Binding to a largely helical protein surface is a problem of matching side chains. A helix spends most of its backbone hydrogen bonds on itself, leaving a partner to contend with whatever mixture of aliphatic, polar and charged groups points outward. Covering the nonpolar groups is favorable, but stripping water from their polar neighbors has a cost. The target here, a 5-carboxymethyl-2-hydroxymuconate isomerase from Gammaproteobacteria, presents a site of this kind, and the binder is a nanobody (VHH) of 123 residues.

The target sequence is: MPHLTIQVTPNVSIAHEESFLKVLNKVLWDSGHFGKATDIKARIIPVETFLVGVEDDEQANGFVYAHLKIMSGRDILIRNQLAEQLVATIEQTLGAEQSGRASLQVCVEVEEISAVYHKKMLNS

The starting nanobody is: DVQLVESGGGLVQPGGSLRLSCVASGFIFFYYMMGWVRQAPGKGLEWVSDIAILGQAFYADSVKGRFAISRDNAKNTLYLQMNRLKPEDTAVYYCARHRFGSRTPGLDGIDIAGQGTQVTVSS

This is the structural model for those sequences.
């Protein structure tokens, strides 16, 4: 089921990481392409070592790379729609927080998960 | 405190136009689907329109083509442009917020509404 991984460079400002993940999951949920809200699993992975470009000023540019893995069989138009919605939401959420900071690249990839995927509920 | 404050209602002749505004406070406006509902005298609530966080709009059949919903996330403001108004559009119009988990337009997802603004369409 859907997995969202957000890789972020340390020169990107995210004031409230939990709220950021909540609105990204909300956008995916609102798309109507996922039948159970709790199947949408999101995480932030801070990137320690990074370089943008070829120049020595490593603090001038940063990135957010959002990688969404979904069940296979989704139409390319649906995958593109999800990517566009994630880009727009990241831009809306983080845009004001980057004022006076590094230039930010917002990158989104939507990938179909492998044909072999297992999930089991453990509850207690 | 969550507040939704509507304005822009009034008396207008049939065929006229009005623009309603709703200023939101006490929550992160961009995170929520927002909409308009109305209540005619002696009637129940009627869903009018919703707008999703990225701007996709939904309309009741009775207003489609005449009303336009929009939002300005920077100003925390929701709008309803009402054109070619008819006497049957006479109602109190309420700005409404959907609960965070709601993803479908309509009355079922609404968790808070404002105090309303009166729209009267009469010759």
């Amino acid at each position: 089921m859907p997995h969202l991984t957000i890789q972020v460079t340390p020169n990107v400002s995210i004031a409230h990481e939990e709220s950021f993940l909540k609105v990204l999951n909300k956008v995916l949920w609102d798309s109507g392409h996922f039948g159970k809200a709790t199947d949408i699993k999101a995480r932030i992975i801070p990137v320690e070592t990074f370089l943008v470009g070829v120049e020595d000023d490593e603090q001038a540019n940063g990135f957010v790379y959002a990688h969404l893995k979904i069940m296979s069989g989704r139409d390319i138009l649906i995958r593109n729609q999800l990517a566009e919605q994630l880009v727009a939401t990241i831009e809306q959420t983080l845009g004001a927080e980057q004022s006076g900071r590094a230039s930010l690249q917002v990158c989104v990839e939507v990938e179909e998960i492998s044909a072999v995927y297992h999930k089991k509920m453990l509850n207690s | 405190d969550v507040q939704l404050v509507e304005s822009g209602g009034g008396l207008v002749q049939p065929g006229g136009s009005l623009r309603l505004s709703c200023v939101a406070s006490g929550f992160i406006f961009f995170y929520y689907m927002m909409g308009w509902v109305r209540q005619a005298p002696g009637k129940g609530l009627e869903w009018v329109s919703d707008i999703a966080i990225l701007g996709q709009a939904f309309y009741a059949d009775s207003v489609k083509g005449r009303f336009a919903i929009s939002r300005d996330n920077a100003k925390n403001t929701l709008y309803l442009q009402m054109n070619r108004l008819k006497p049957e559009d006479t109602a109190v119009y309420y700005c409404a917020r959907h609960r965070f988990g709601s993803r479908t337009p309509g009355l079922d997802g609404i968790d808070i509404a404002g105090q309303g603004t009166q729209v009267t369409v009469s010759s």

Residues are numbered sequentially along each chain, so nanobody positions do not follow an antibody numbering scheme. Every structure and outcome described here is a model's prediction, and none is an experimental result. Each mutant is compared with its parent, meaning the best design up to that point.

With F100→Q in the binder's third complementarity-determining region (CDR3), predicted affinity decreases relative to the starting design. The substitution exchanges an aromatic ring for a flexible, polar amide. Neither parent nor mutant can be placed on the target with confidence, so no particular contact explains the result, and F100 is kept.

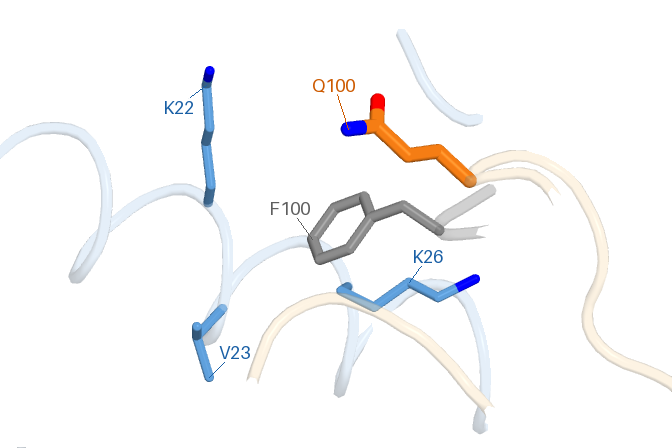
F100→Q beside target K22, V23 and K26, with the old side chain in gray, the new one in orange and the target residues in blue. Dashes in these pictures mark polar contacts in a single prediction; the text follows the consensus of the predictions, so the two can differ.

Put simply, F100→W is predicted to make the binder hold the target less tightly. Tryptophan keeps the position aromatic while adding bulk and a hydrogen-bond donor. The binding geometry is again uncertain, but aromatic character alone appears insufficient to replace phenylalanine.

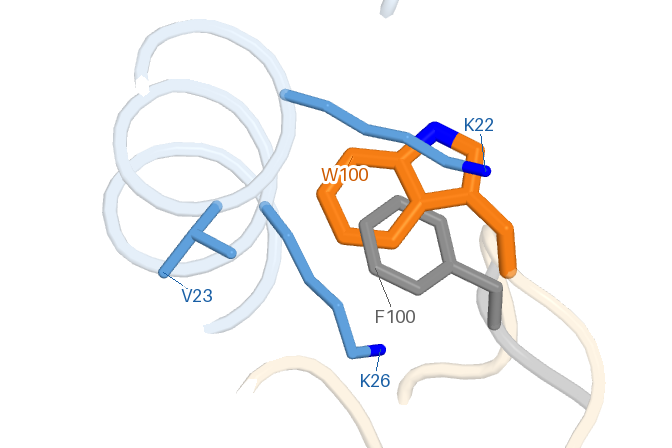
F100→W, shown with target K22, V23 and K26.

For the S102→Y mutant, the modelled interface binds worse. A small hydroxyl side chain in CDR3 gives way to a large phenol. Without a reliable arrangement of either complex, an effect on the loop cannot be distinguished from an effect on contact with the target.

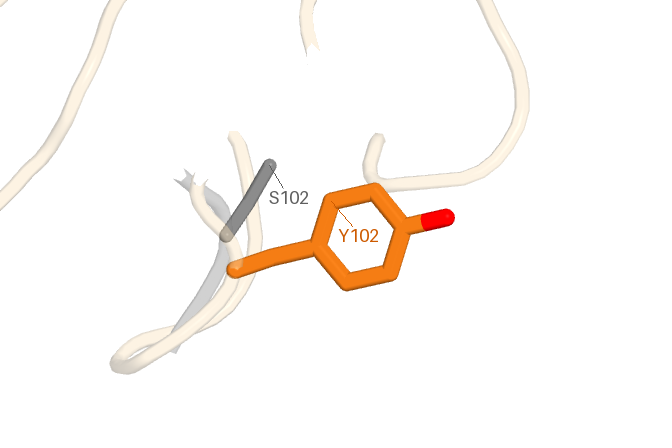
S102→Y, with no target residue near enough to be drawn.

Should L54→Y be made in CDR2, recognition of the target is expected to deteriorate. Tyrosine is longer, flatter and more polar than leucine, but both complexes are too poorly defined to show which difference matters.

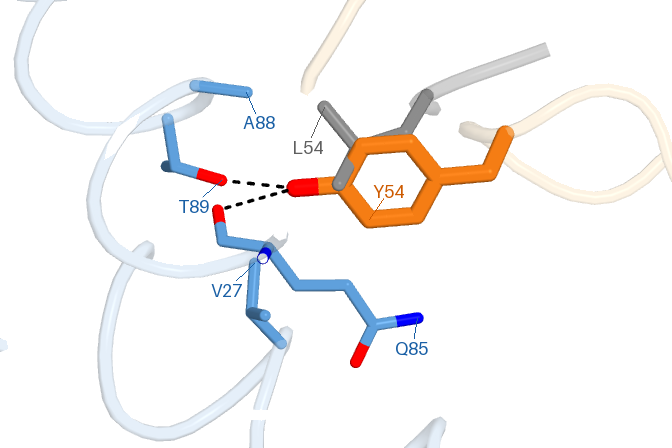
L54→Y, shown with target V27, Q85, A88 and T89.

With R103→Y in CDR3, computed affinity falls below that of the parent. The binder gives up a positive charge on a flexible chain for a neutral ring. No trustworthy contacts are available for either version, and the starting design remains the parent.

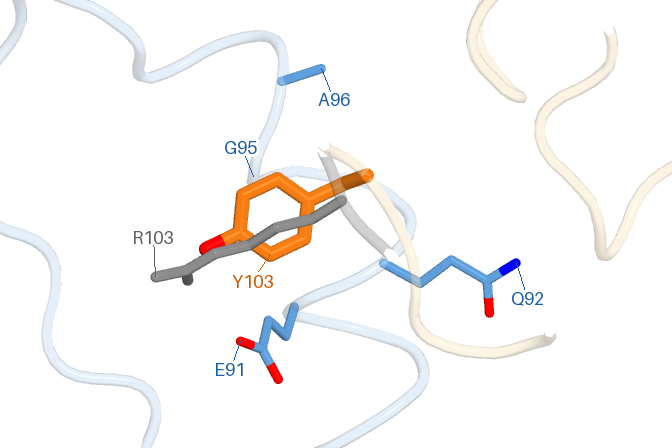
R103→Y, with the old binder superimposed on the new pose and target E91, Q92, G95 and A96 drawn.

In plain terms, Y31→H makes the binder stick far more tightly in the prediction. The nanobody now takes up a well-defined position, with H31 of CDR1 resting against the helical target residues S19 and V23. The compact imidazole may fit where the longer phenol does not, although the uncertain placement of Y31 prevents a direct comparison. This mutant becomes the parent, and H31 is carried forward.

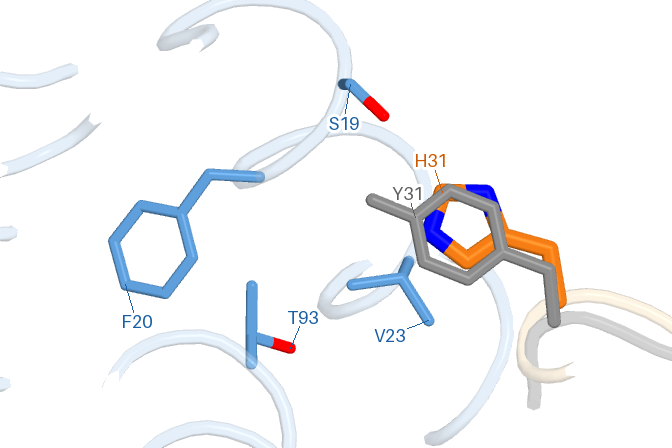
Y31→H, shown with target S19, F20, V23 and T93.

For the F100→D mutant, the interface is predicted to bind far worse. In the parent, binder F100 lies against target K22 and K26, and its backbone forms a hydrogen bond to K26. With aspartate, the complex is no longer reliably defined. An acid might seem a natural partner for lysines, but each lysine carries its charge at the end of a hydrocarbon chain, and the ring probably makes use of those chains in a way that a short carboxylate cannot.

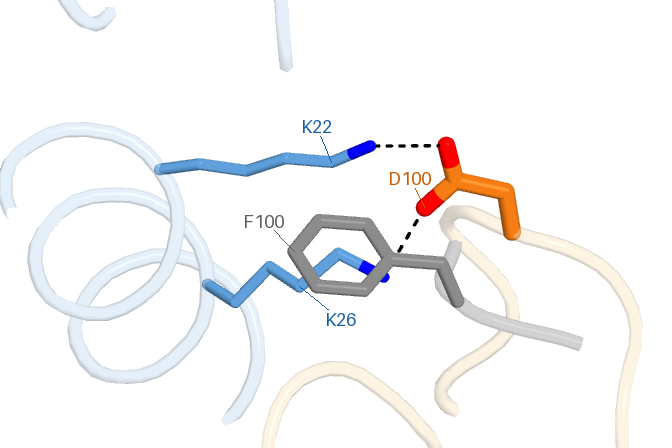
F100→D, shown with target K22 and K26.

If F100→R is made instead, predicted recognition deteriorates sharply. The ring that meets target K22 and K26 is removed, and the binder's placement becomes uncertain. Arginine could be repelled by the lysines, but since the opposite charge also fares badly, loss of the nonpolar ring is the simpler inference.

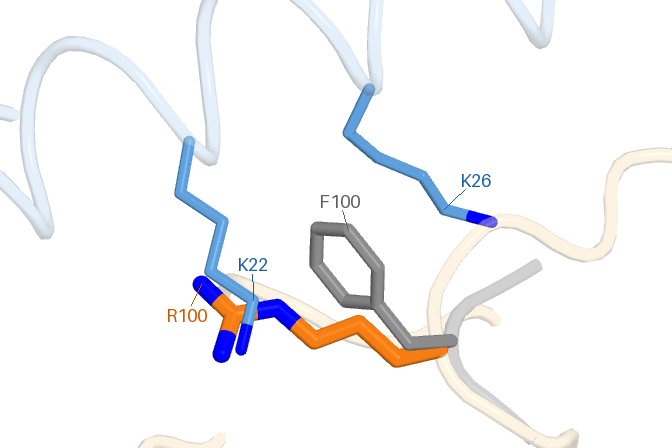
F100→R, superimposed on the parent's pose beside target K22 and K26.

With L54→I on the binder, predicted affinity decreases. Leucine contacts target V27, Q85 and A88, bridging helical segments that are distant in sequence. Isoleucine retains V27 and Q85 but touches T89 in place of A88. Because these side chains are isomers of similar hydrophobicity, the result suggests that the position of the branch matters, and L54 stays.

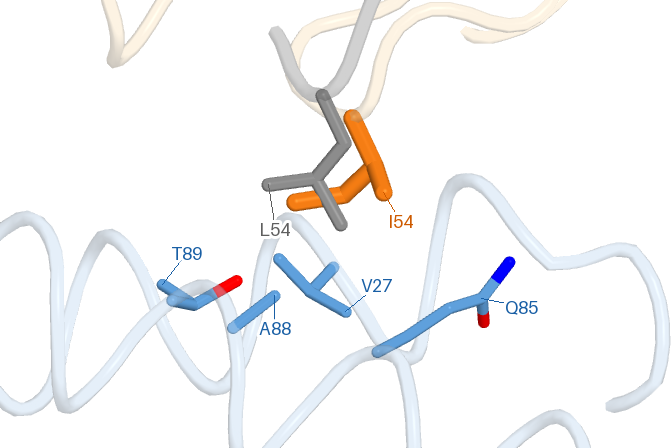
L54→I, shown with target V27, Q85, A88 and T89.

Simply stated, F100→E is expected to make the binder hold on far less tightly. The parent's ring contacts with target K22 and K26 give way to a complex with no dependable geometry. Glutamate reaches one methylene farther than aspartate, yet the extra reach does not appear to make charge pairing a substitute for packing.

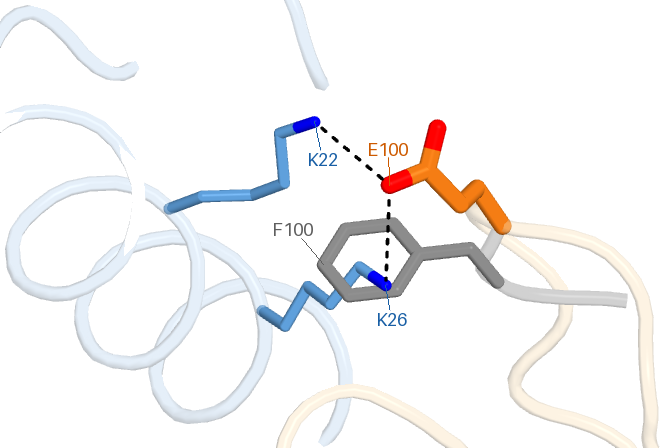
F100→E, shown with target K22 and K26.

For the F30→Y mutant, the computed interface binds worse. Binder F30, in CDR1, sits against target V23, T89 and Q92, whereas tyrosine keeps V23 and exchanges the others for T93. The neighboring binder residue H31 gains hydrogen bonds to the side chain and backbone of target S19. The added hydroxyl may displace the ring from its preferred seat, at a cost that these new bonds do not repay. F30 is retained.

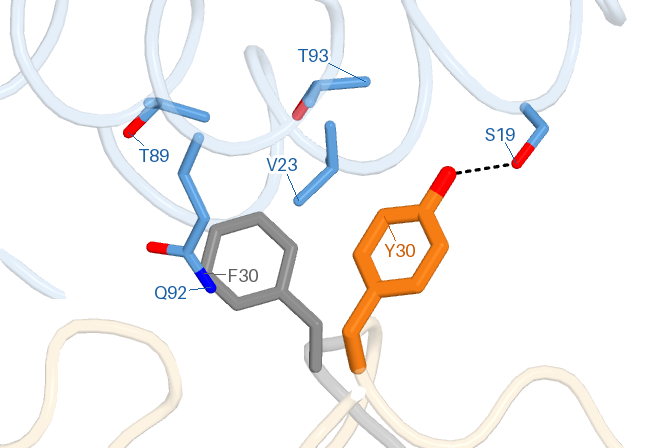
F30→Y, shown with target S19, V23, T89, Q92 and T93.

Should R103→M be made, recognition is predicted to deteriorate greatly. Binder R103 lies along target W29 and D30 and hydrogen-bonds to the backbone of W29 and F34, where a helix gives way to a loop. The methionine mutant has no reliable placement. Helix ends often expose carbonyl oxygens, and methionine, although long and flexible, cannot donate hydrogen bonds to them, which plausibly accounts for the loss.

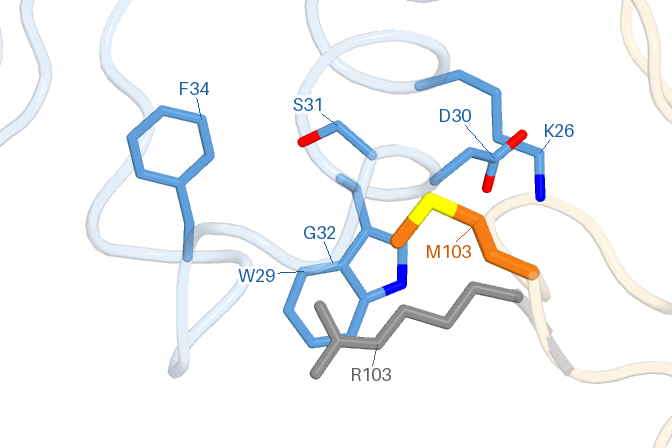
R103→M, superimposed on the parent's pose with target K26, W29, D30, S31, G32 and F34.

With A52→L in CDR2, predicted affinity rises far above that of the parent. Alanine makes no consistent contact with the target, while leucine reaches target D30 and lies against it. Hydrogen bonds also appear elsewhere, between binder H31 and target S19 and between the binder's framework residue N73 and target Q92. Leucine cannot pair with the charge of an aspartate, so the likelier benefit is that it fills a gap and helps the whole interface settle. This mutant, carrying both H31 and L52, becomes the parent.

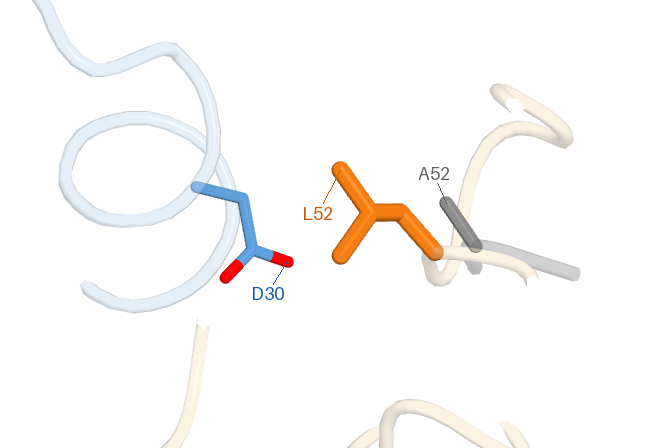
A52→L, shown with target D30.

Put simply, L52→H makes the modelled binder stick far less tightly. In place of the leucine contact with target D30, there is a complex that cannot be confidently arranged. Histidine could in principle form a hydrogen bond with aspartate, but its flat, polar ring seems a poor replacement for a branched aliphatic group here.

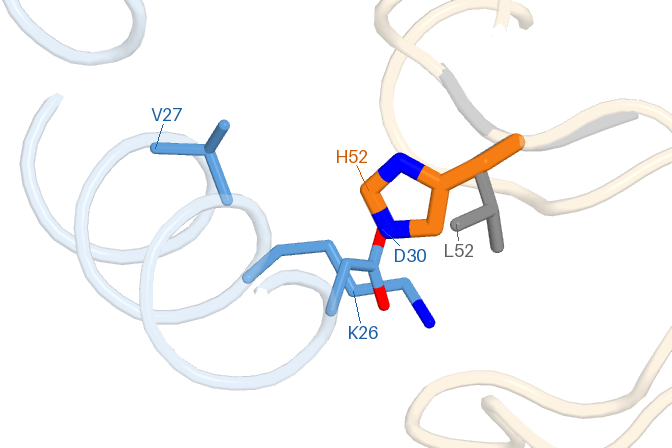
L52→H, superimposed on the parent's pose with target K26, V27 and D30.

For R103→Y, now made alongside H31 and L52, the predicted interface binds far worse. The parent's arginine still engages the backbone of target W29 and F34 and rests on W29 and D30, whereas the mutant's position is unresolved. Tyrosine does offer a donor, but a hydroxyl on a rigid ring probably cannot reproduce the geometry or charge of the guanidinium group. The direction of the effect agrees with that seen in the starting design.

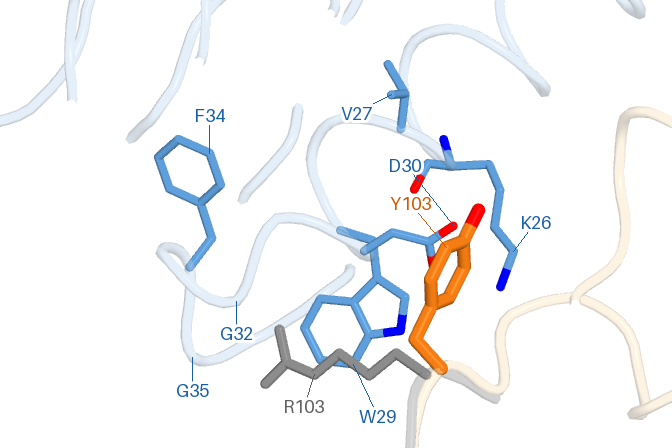
R103→Y, superimposed on the parent's pose with target K26, V27, W29, D30, G32, F34 and G35.

If G101→L is made in CDR3, recognition is expected to continue essentially unaltered. Glycine and leucine both form a hydrogen bond to target W29 through their own backbone. That interaction needs no particular side chain, which may explain why the added bulk is tolerated without benefit. The parent keeps G101.

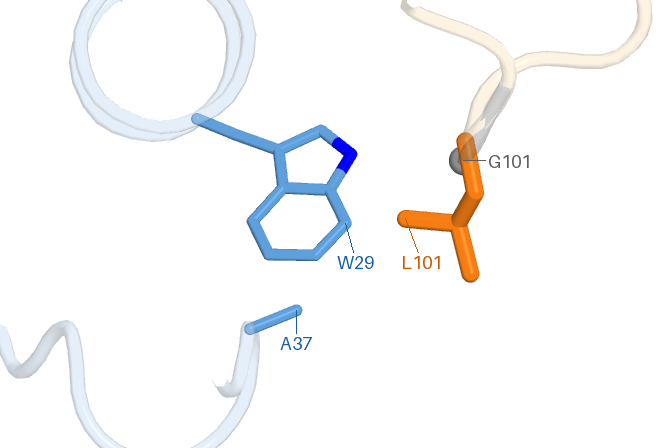
G101→L, shown with target W29 and A37.

With L52→S on the binder, computed affinity drops steeply. Serine loses the contact with target D30 and finds no lasting alternative. The hydrogen bonds from binder H31 to target S19 and from binder N73 to target Q92 disappear as well. These are the interactions that arrive with leucine, so their loss supports the inference that filling this position helps to seat other parts of the binder.

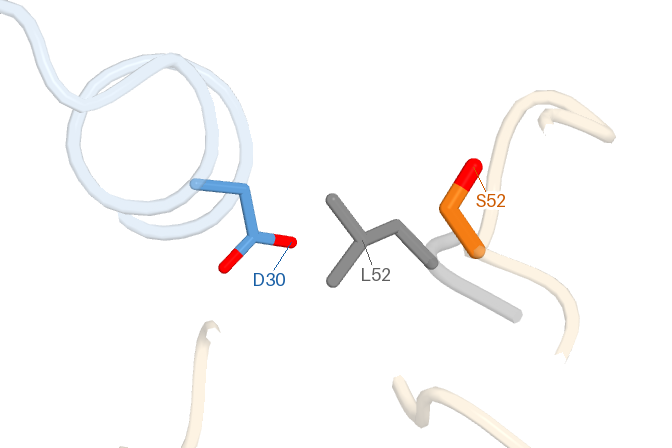
L52→S, shown with target D30.

In short, F100→L is predicted to loosen the binder's hold on the target. Leucine preserves the backbone hydrogen bond to target K26 but lacks the ring's packing against K22 and K26. Unlike the charged replacements, it leaves the complex well defined. Taken with the glutamine and tryptophan mutants of the starting design, this suggests that the position favors a flat, nonpolar group of about the size of a phenyl ring.

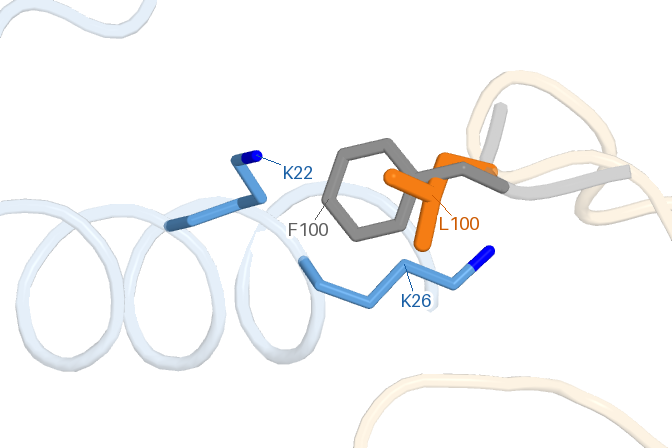
F100→L, shown with target K22 and K26.

The best design of the series is therefore Y31→H/A52→L, which is predicted to bind far better than the starting nanobody and has a confidently modelled interface.

Its sequence is: DVQLVESGGGLVQPGGSLRLSCVASGFIFFHYMMGWVRQAPGKGLEWVSDILILGQAFYADSVKGRFAISRDNAKNTLYLQMNRLKPEDTAVYYCARHRFGSRTPGLDGIDIAGQGTQVTVSS

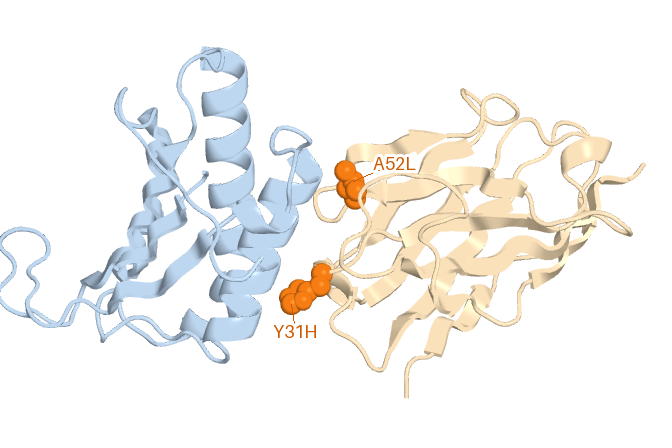
The whole final complex, with the target in pale blue, the binder in pale orange and the side chains introduced by Y31→H/A52→L as orange spheres.

The predictions favor a binder that covers this target's helices with closely fitted side chains. In CDR1, this means phenylalanine at position 30, against target V23, T89 and Q92, and a compact histidine at 31 that touches V23 and hydrogen-bonds to S19. Tyrosine is less favorable at both. In CDR2, the preference is for aliphatic residues: leucine at 52 to reach target D30, and leucine, in preference to isoleucine or tyrosine, at 54 to span V27, Q85 and A88. Small residues and histidine are best avoided at 52. Binder I53 also contacts target V27, and binder N73 bonds to target Q92, although neither position is varied here.

In CDR3, the predictions favor phenylalanine at 100, lying against target K22 and K26, and arginine at 103, donating hydrogen bonds to the backbone of target W29 and F34. Binder positions 101 and 102 bond through their own backbone to target W29 and K26, respectively. Leucine is tolerated at 101, whereas tyrosine at 102 is disfavored, at least in the starting design. The substitutions most clearly to be avoided in this loop are those that remove the guanidinium group at 103 or put a charge of either sign at 100, however inviting the nearby lysines make an acid appear.